# Side-chain substitutions in a minibinder against an F5/8 type C domain-containing protein

The target was an F5/8 type C domain-containing protein.

Target sequence: MLPENLTAVVARNEIWTGESATEPYEAGWAKEAVVFVRALKEPKGALPKARIEISADGMHWAPEGSEFALPGAKDAVVFQRVAHFGNFLRVAASLPTGAEIVVLVTLHLKA

Starting binder sequence: HLRRLSDLSREEIERAVEEAREKARKLVGIDDIDADFHVTIPNIEYEPEDVIKFRKYARSELEKLRLPVRYLIFAKGDRVTIYIVKIQ

The two are predicted to dock like this:
């Protein structure tokens, strides 16, 4: 039996400013994921790193530990691999005043 | 001026769950693998425990249909959403 996999869009054309995060995704069936972040427009200001966060209940979040650069130019794509994340998974960033990025965020999940 | 999730009537909760049932049945009949549906309760505030209770209840009711779909129930911003996607 082939392992289940799924590609999910967890932020579509979202404007990220300030404290931003993707939709909580209940990924407990999956062993691993690749997170993709694409900038849909030229970013503004000084972009922080994105971080992976995990949660048992989708409401109380802890850092998973991974951080990665947000894409720095229109149509640039970055990715981050993550595994052993338990149940809920999200991508978050704390953008400083004056920074903005419009994102498409996709998870590719495998059992 | 948001309503609390905990203050929704039983009837309001059941309406949202029934809408999700209808959308889940419809989704199974759609050929497009990328199709999805959602049911949203808008203009709502919530405590974590209330979202967890709602998710547990809604998932339990929806999984009784035994359809080849996955239900994702989450809160973000001022909304609580039941997101329905096809498996595979």
């Amino acid at each position: 039996m082939l392992p289940e996999n799924l590609t999910a869009v967890v932020a579509r054309n979202e404007i990220w400013t300030g404290e931003s995060a993707t939709e909580p995704y209940e990924a407990g069936w999956a062993k691993e994921a690749v997170v993709f972040v694409r900038a849909l427009k030229e970013p503004k200001g000084a972009l922080p790193k994105a971080r992976i966060e995990i949660s048992a209940d989708g409401m109380h979040w802890a850092p998973e530990g991974s951080e990665f650069a947000l894409p720095g130019a229109k149509d640039a794509v970055v990715f981050q691999r993550v595994a052993h994340f338990g149940n809920f998974l999200r991508v978050a960033a704390s953008l400083p005043t004056g920074a903005e990025i419009v994102v498409l965020v996709t998870l590719h999940l495998k059992a | 001026h948001l309503r609390r999730l905990s203050d929704l009537s039983r009837e309001e909760i059941e309406r949202a769950v029934e809408e999700a049932r209808e959308k889940a049945r419809k989704l199974v009949g759609i050929d497009d693998i990328d199709a999805d549906f959602h049911v949203t309760i808008p203009n709502i505030e919530y405590e974590p425990e209330d979202v967890i209770k709602f998710r547990k209840y809604a998932r339990s009711e929806l999984e009784k249909l035994r359809l080849p779909v996955r239900y994702l129930i989450f809160a973000k911003g001022d909304r609580v959403t039941i997101y329905i996607v096809k498996i595979q």

All structures and outcomes here were computed, and none has been confirmed by experiment.

## Round 1: I52N

The starting binder was the first parent sequence, meaning the best design so far. Its I52, on helix 2, rested against target D57. For the I52N variant, we'd expect binding to be far weaker than the parent's. No reliable pose emerged, but asparagine is polar and a poor helix former, so it may have unsettled this helix.

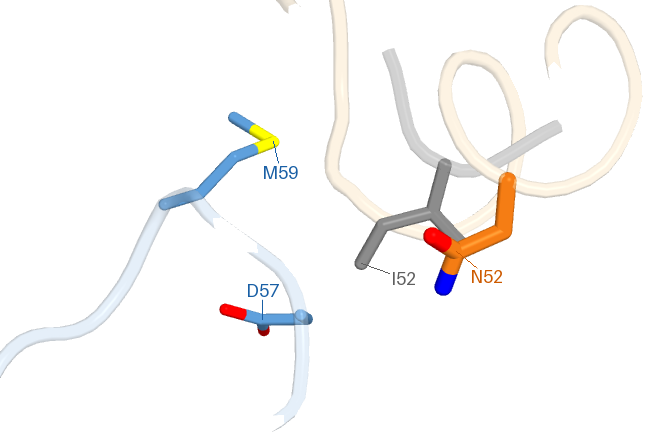
I52N near target D57 and M59, with the old side chain gray, the new one orange and target residues blue. In every panel, a dashed line is a polar contact in that particular model; the text follows the consensus of the predictions, so the two can differ.

## Round 2: I52V+L72F

Binder I52, next to target D57, was replaced along with L72, which lay against target Y25 from strand 2. The variant showed reduced predicted binding. It could not be placed with confidence, leaving open whether the smaller valine or the bulkier phenylalanine was responsible.

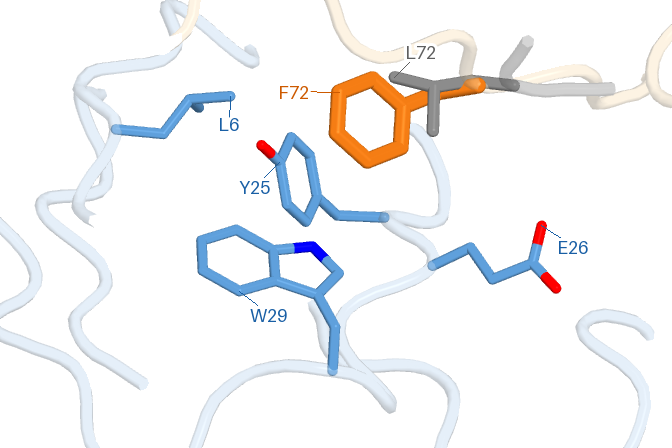
L72F among target L6, Y25, E26 and W29.

## Round 3: L72P

Here the binder leucine touching target Y25 was changed alone. Variant L72P was predicted to be strongly affinity-lowering, and its pose was uncertain. Proline lacks a backbone NH and restricts backbone angles, so it plausibly distorted strand 2.

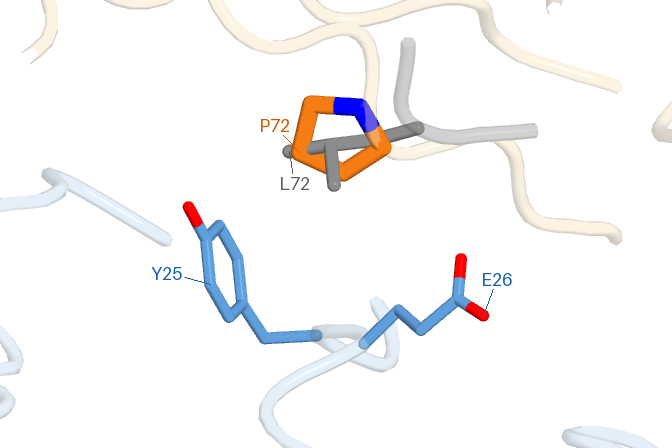
L72P beside target Y25 and E26.

## Round 4: R59A+F74E

Binder R59, on helix 2, formed a salt bridge with target E26, while F74, on strand 2, covered target E23 and P24. Carrying R59A+F74E, the design was expected to be a much weaker binder than the parent sequence. There was no dependable pose to inspect. Alanine cannot keep the salt bridge and glutamate might repel target E23, so either could have hurt.

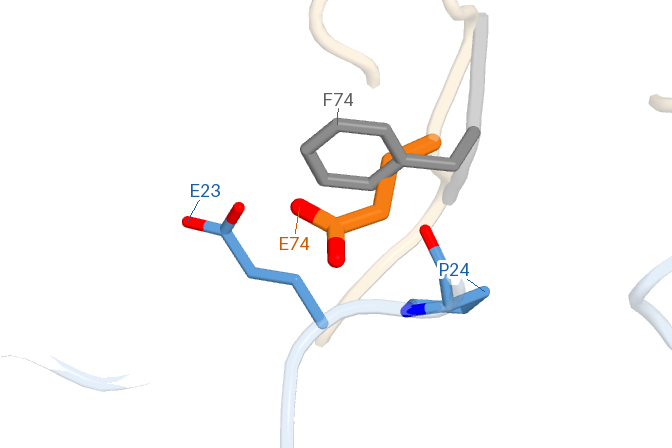
F74E laid onto the parent's pose, by target E23 and P24.

## Round 5: Y46F+K76R+K86D

Binder loop residue Y46 touched target M59, and K86, on strand 3, grazed target L6. On strand 2, binder K76 made a salt bridge to target E14, hydrogen-bonded to the backbone of target A21 and touched target T22. For this variant, we'd expect much weaker binding than the parent's. Its contacts were unresolved. Arginine keeps lysine's charge but may not fit the same geometry, although the other substitutions could equally explain the loss.

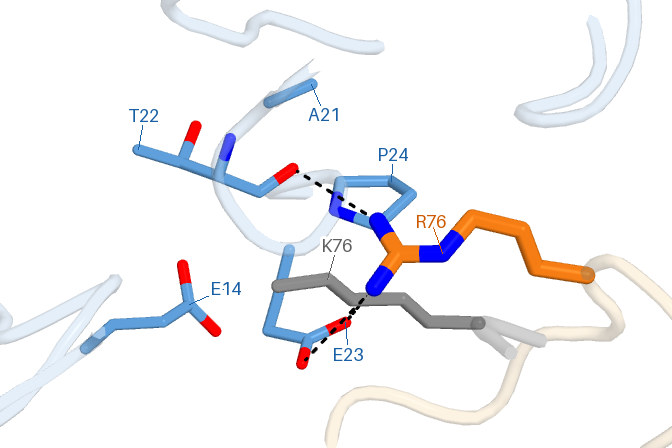
K76R with target E14 and A21 through P24.

## Round 6: P48L+R55N+K76T

On binder helix 2, P48 nestled against target M59 and H60, while R55 hydrogen-bonded to the backbone of target D57 and leaned on target F88. Binder K76, the partner of target E14, also changed. The variant showed sharply reduced binding in the prediction, with no trustworthy pose. Asparagine and threonine probably lacked the reach of the residues they replaced, but no effect was isolated.

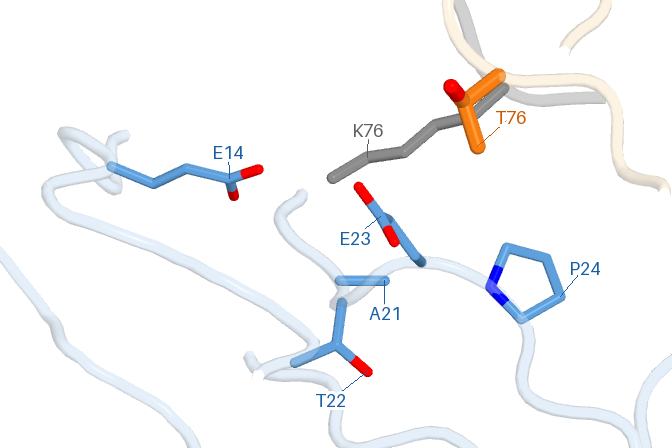
K76T laid onto the parent's pose, near target E14 and A21 through P24.

## Round 7: Y46I+A75F+K76N

Binder Y46 contacted target M59, A75 on strand 2 brushed target P24 and M59, and K76 paired with target E14. This variant was predicted to lower affinity greatly, and its placement was unreliable. A lost charge pair and crowding by phenylalanine were both possible causes. The starting binder remained the parent sequence.

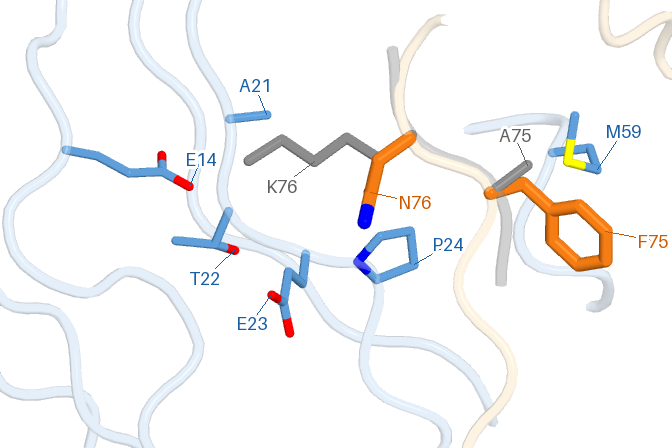
K76N and A75F laid onto the parent's pose, with target E14, A21 through P24, and M59.

## Round 8: H38R+Y83Q

Neither binder H38, on strand 1, nor Y83, on strand 3, contacted the target consistently. Carrying H38R+Y83Q, the design was predicted to be a far stronger binder and became the parent sequence. R38 formed a salt bridge with target E23, which Q83 only skimmed. The charge pair was an appealing explanation, though removing the bulky tyrosine may also have helped.

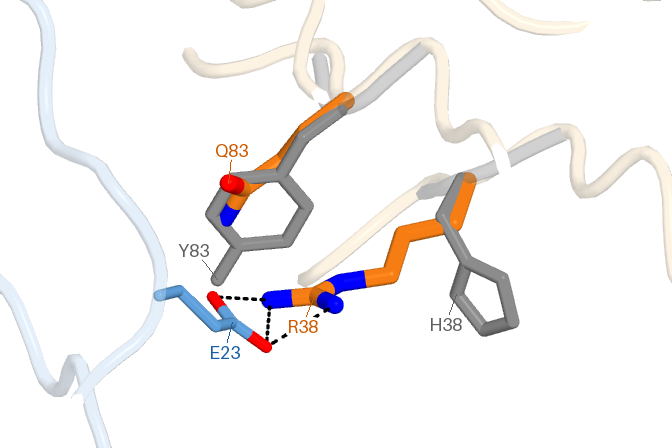
Y83Q and H38R around target E23.

## Round 9: D34L

Binder D34 sat in a loop with no lasting target contact. For the D34L variant, we'd expect binding to be far weaker than the parent's, so it was set aside. L34 packed against target V9 and made a backbone hydrogen bond to target R12. Elsewhere, binder D36 gained a salt bridge to target R12, R38 a hydrogen bond to the backbone of target V9, and R70 contact with target L6, while I52 left target D57. These mostly added contacts did not explain the result.

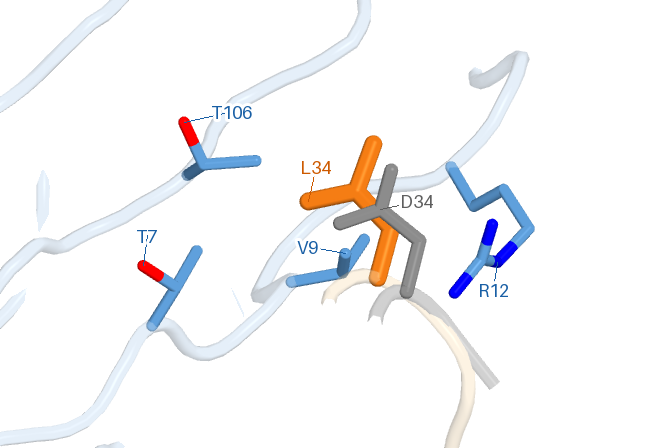
D34L near target T7, V9, R12 and T106, with the old binder laid onto the new pose.

## Round 10: D7E+L72N+I87V

Binder loop residues D7 and I87 had no regular target partners, and L72 rested on target Y25. The variant showed greatly improved predicted binding, and all three substitutions were carried forward. N72 kept the contact with target Y25 and hydrogen-bonded to the backbone of target P24 and E26. V87 reached target E4, while E7 stayed unengaged.

The binder's D36, R38 and R70 contacts from round 9 reappeared, whereas Y46 lost target M59, I52 lost target D57 and K76 lost target T22. A small amide probably suited the target backbone near binder position 72 because it offers hydrogen bonds that leucine cannot, though its share of the gain was not isolated.

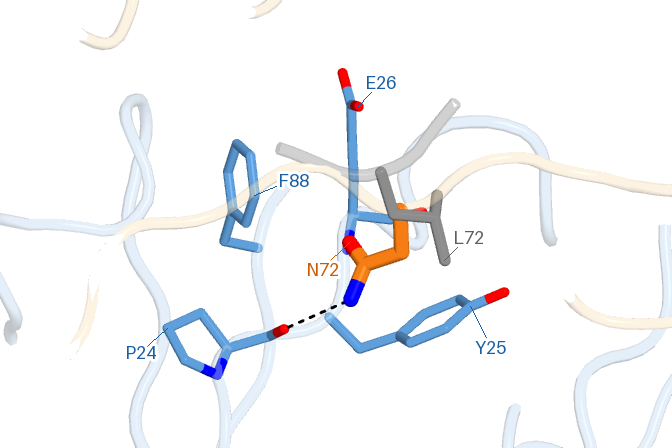
L72N with target P24, Y25, E26 and F88.

## Round 11: N72L+F74W+K86F

Binder N72 bonded to the backbone of target P24 and E26, F74 lay over target E23 and P24, and K86 lightly met target L6. The variant was computed to be severely affinity-lowering, without a clear pose. Restoring leucine removed the amide needed for those bonds, but either larger aromatic side chain might also have interfered.

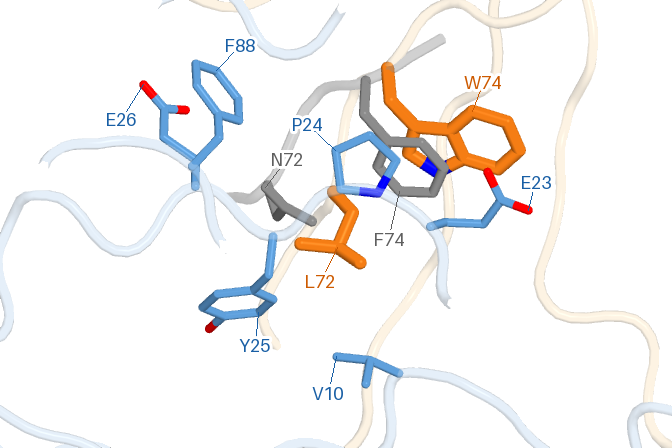
N72L and F74W among target V10, E23 through E26, and F88.

## Round 12: R55K+R70K+N72Y

Binder R55 engaged target D57 and F88, and N72 held target P24 through E26. On strand 2, binder R70 formed a salt bridge with target E4 and lay against target L6 and W29. Carrying these substitutions, the design was expected to bind far more weakly than the parent sequence. No pose was convincing. Lysine lacks arginine's flat, multiply hydrogen-bonding tip, and tyrosine may have been too large, but the causes could not be separated.

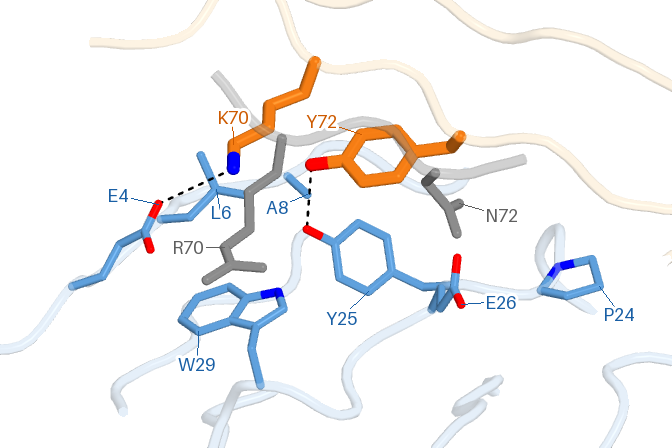
N72Y and R70K near target E4, L6, P24 through E26, and W29.

## Round 13: D34L

In the current parent sequence, binder loop residue D34 lightly touched target T7, V9 and R12. For the D34L variant, we'd expect stronger binding than the parent's, and it was kept. L34 again packed against target V9 and made a backbone hydrogen bond to target R12, while binder I52 lost contact with target M59.

The same substitution had fared badly in round 9. Perhaps the round 10 substitutions seated the binder so that a hydrophobic contact here could pay off. A substitution's effect can depend on the sequence around it.

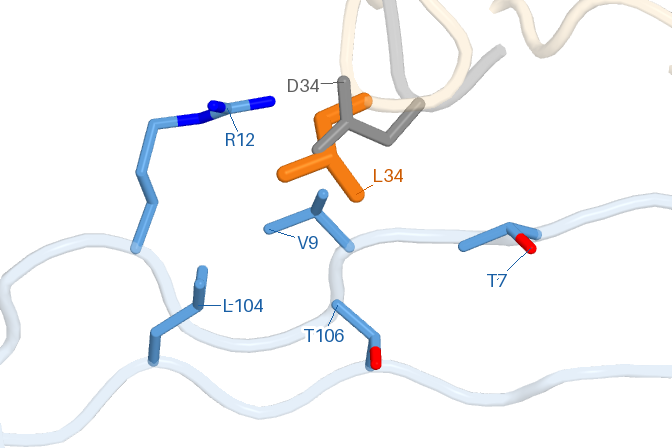
D34L beside target T7, V9, R12, L104 and T106.

## Round 14: R55H+Q83M

Binder R55 bonded to the backbone of target D57 and touched target F88, and Q83 by now hydrogen-bonded to the backbone of target V9. The variant showed reduced binding when modelled. H55 bonded to target E26 instead, and M83 settled against target Y25. The new contacts apparently did not make up for the lost bonds to the target backbone.

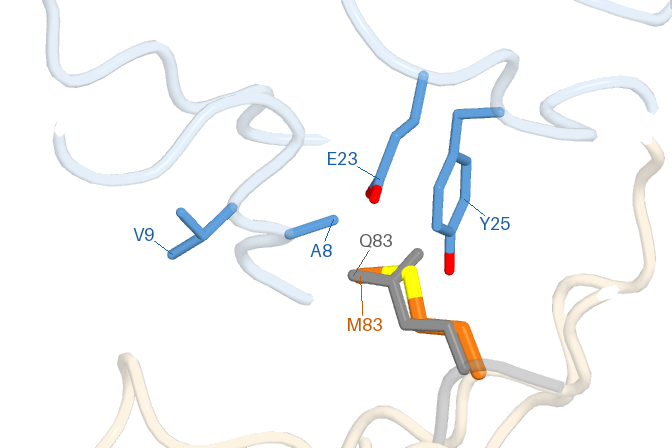
Q83M with target A8, V9, E23 and Y25.

## Round 15: A35I

Binder loop residue A35 made only glancing contact with target R12. Variant A35I was predicted to be roughly affinity-preserving and was not adopted. Isoleucine likewise only grazed target R12, suggesting its extra bulk found little to pack against. Binder Q88 gained a hydrogen bond to target T7 without evident benefit.

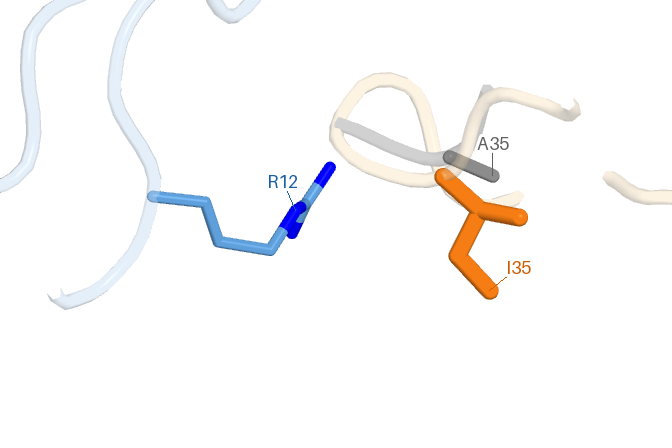
A35I next to target R12.

## Round 16: R38G+V87M

Binder R38 linked target E23 and the backbone of target V9, while V87 touched target E4. Carrying R38G+V87M, the design was predicted to be a weaker binder than the parent sequence. M87 still met target E4, but G38 held no stable contact. Losing the arginine was the likelier cause, and glycine may also have loosened strand 1.

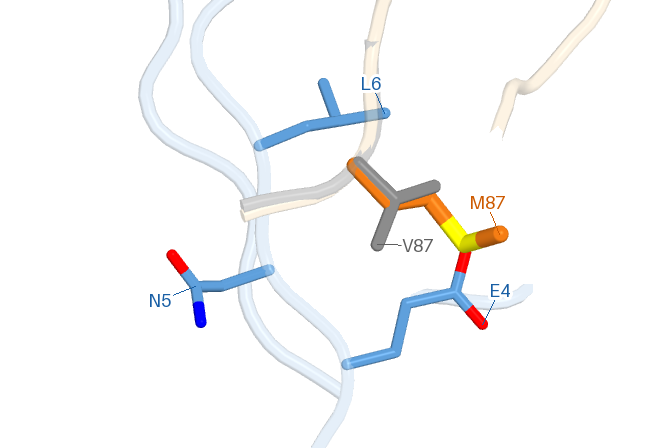
V87M by target E4, N5 and L6.

## Round 17: E7D+K56R

Neither binder E7, in a loop, nor K56, on helix 2, had a consistent target partner. For this variant, we'd expect binding about on par with the parent sequence, which was retained. Both replacements kept their charge and stayed off the interface, which probably explained the indifference.

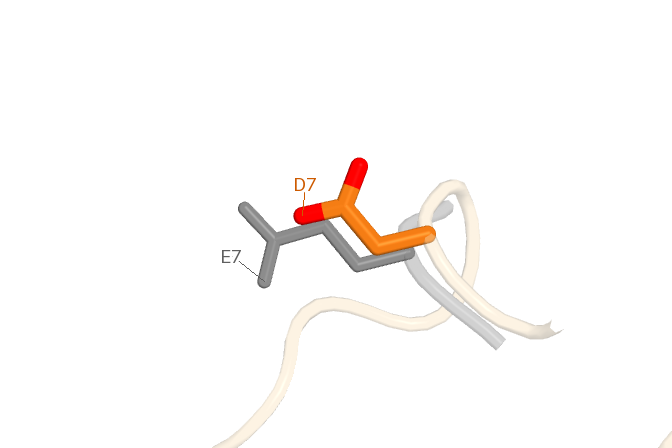
E7D, with no target residue close enough to draw.

## Round 18: V85E

Binder V85, on strand 3, sat against target L6, A8 and Y25. The V85E variant showed reduced predicted binding. E85 still touched target A8 and Y25 and added a hydrogen bond to that tyrosine, but lost target L6. Placing a charge on this largely hydrophobic patch probably cost more than the bond returned.

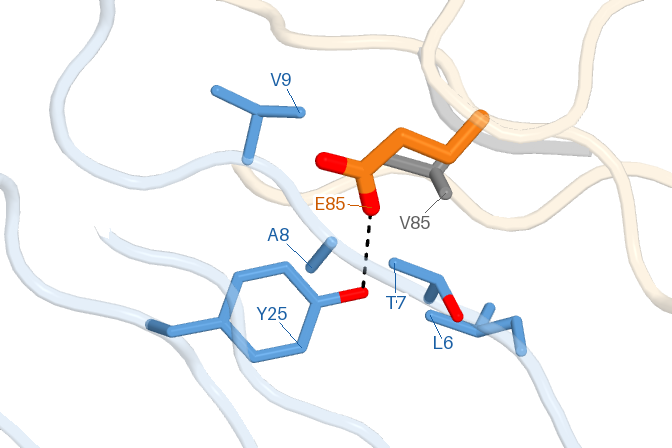
V85E against target L6 through V9 and Y25.

## Round 19: R38H+R70L+F74R

Binder R38 engaged target V9 and E23, R70 met target E4, L6 and W29, and F74 covered target E23 and P24. The variant was predicted to be strongly affinity-lowering. H38 lost steady contact, L70 kept its packing without the salt bridge, and binder V87 left target E4.

Binder R74 retained its packing and, along with K76 and R79, formed salt bridges to target E23, while A75 gained contact with target M59. Several positive charges converging on one glutamate seemingly could not replace anchors spread across the surface.

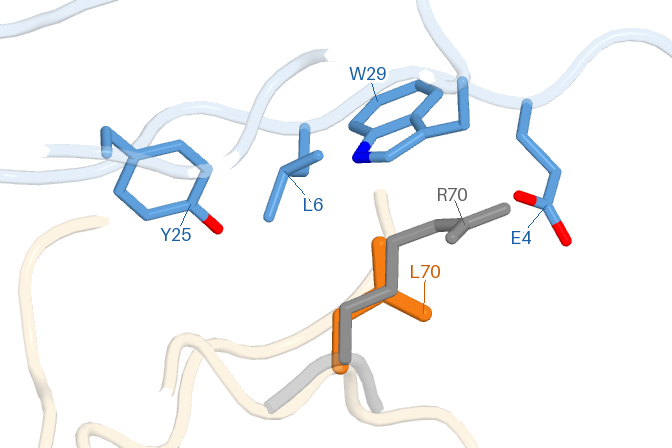
R70L among target E4, L6, Y25 and W29.

## The resulting design

The best design came from round 13 and carried D7E+D34L+H38R+L72N+Y83Q+I87V. It was predicted to bind far better than the starting binder, with a confidently modelled interface.

Final binder sequence: HLRRLSELSREEIERAVEEAREKARKLVGIDDILADFRVTIPNIEYEPEDVIKFRKYARSELEKLRLPVRYNIFAKGDRVTIQIVKVQ

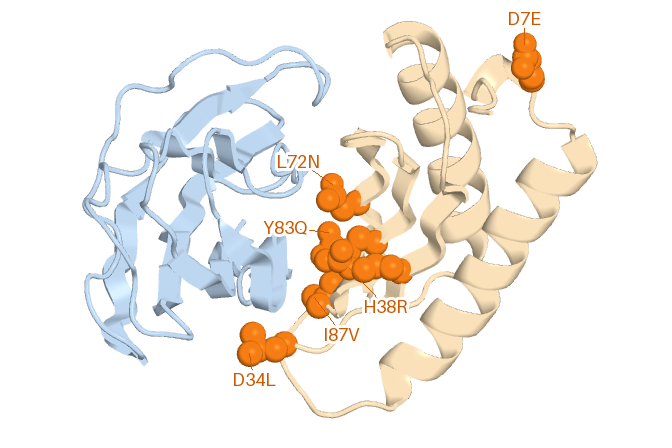
The whole final complex, with the target pale blue, the binder pale orange and side chains that differ from the start as orange spheres.

## What this target wants from a binder

The predictions favored long, positively charged side chains matched to separate target glutamates: binder R38 with target E23, R59 with target E26, R70 with target E4 and K76 with target E14. Binder D36 supplied the opposite pairing with target R12. They also favored hydrogen bonds to the target backbone, from amides at binder positions 72 and 83 and arginine at 55. Much of this evidence came from combined substitutions, so individual contributions remained uncertain.

Nonpolar packing completed the preferred interface, with binder L34 on target V9, P48 and V51 on target M59, F74 on target E23 and P24, and V85 on target L6, A8 and Y25. Leucine at binder position 34 helped only once the round 10 substitutions were present. At the binder's tail, V87 rested on target E4 and Q88 paired its backbone with that of target N5.

The predictions disfavored asparagine at binder position 52, proline at 72 and glutamate at 85, as well as variants that shortened the charged anchors or put an aromatic ring at 72. Extra contacts alone did not guarantee better predicted binding.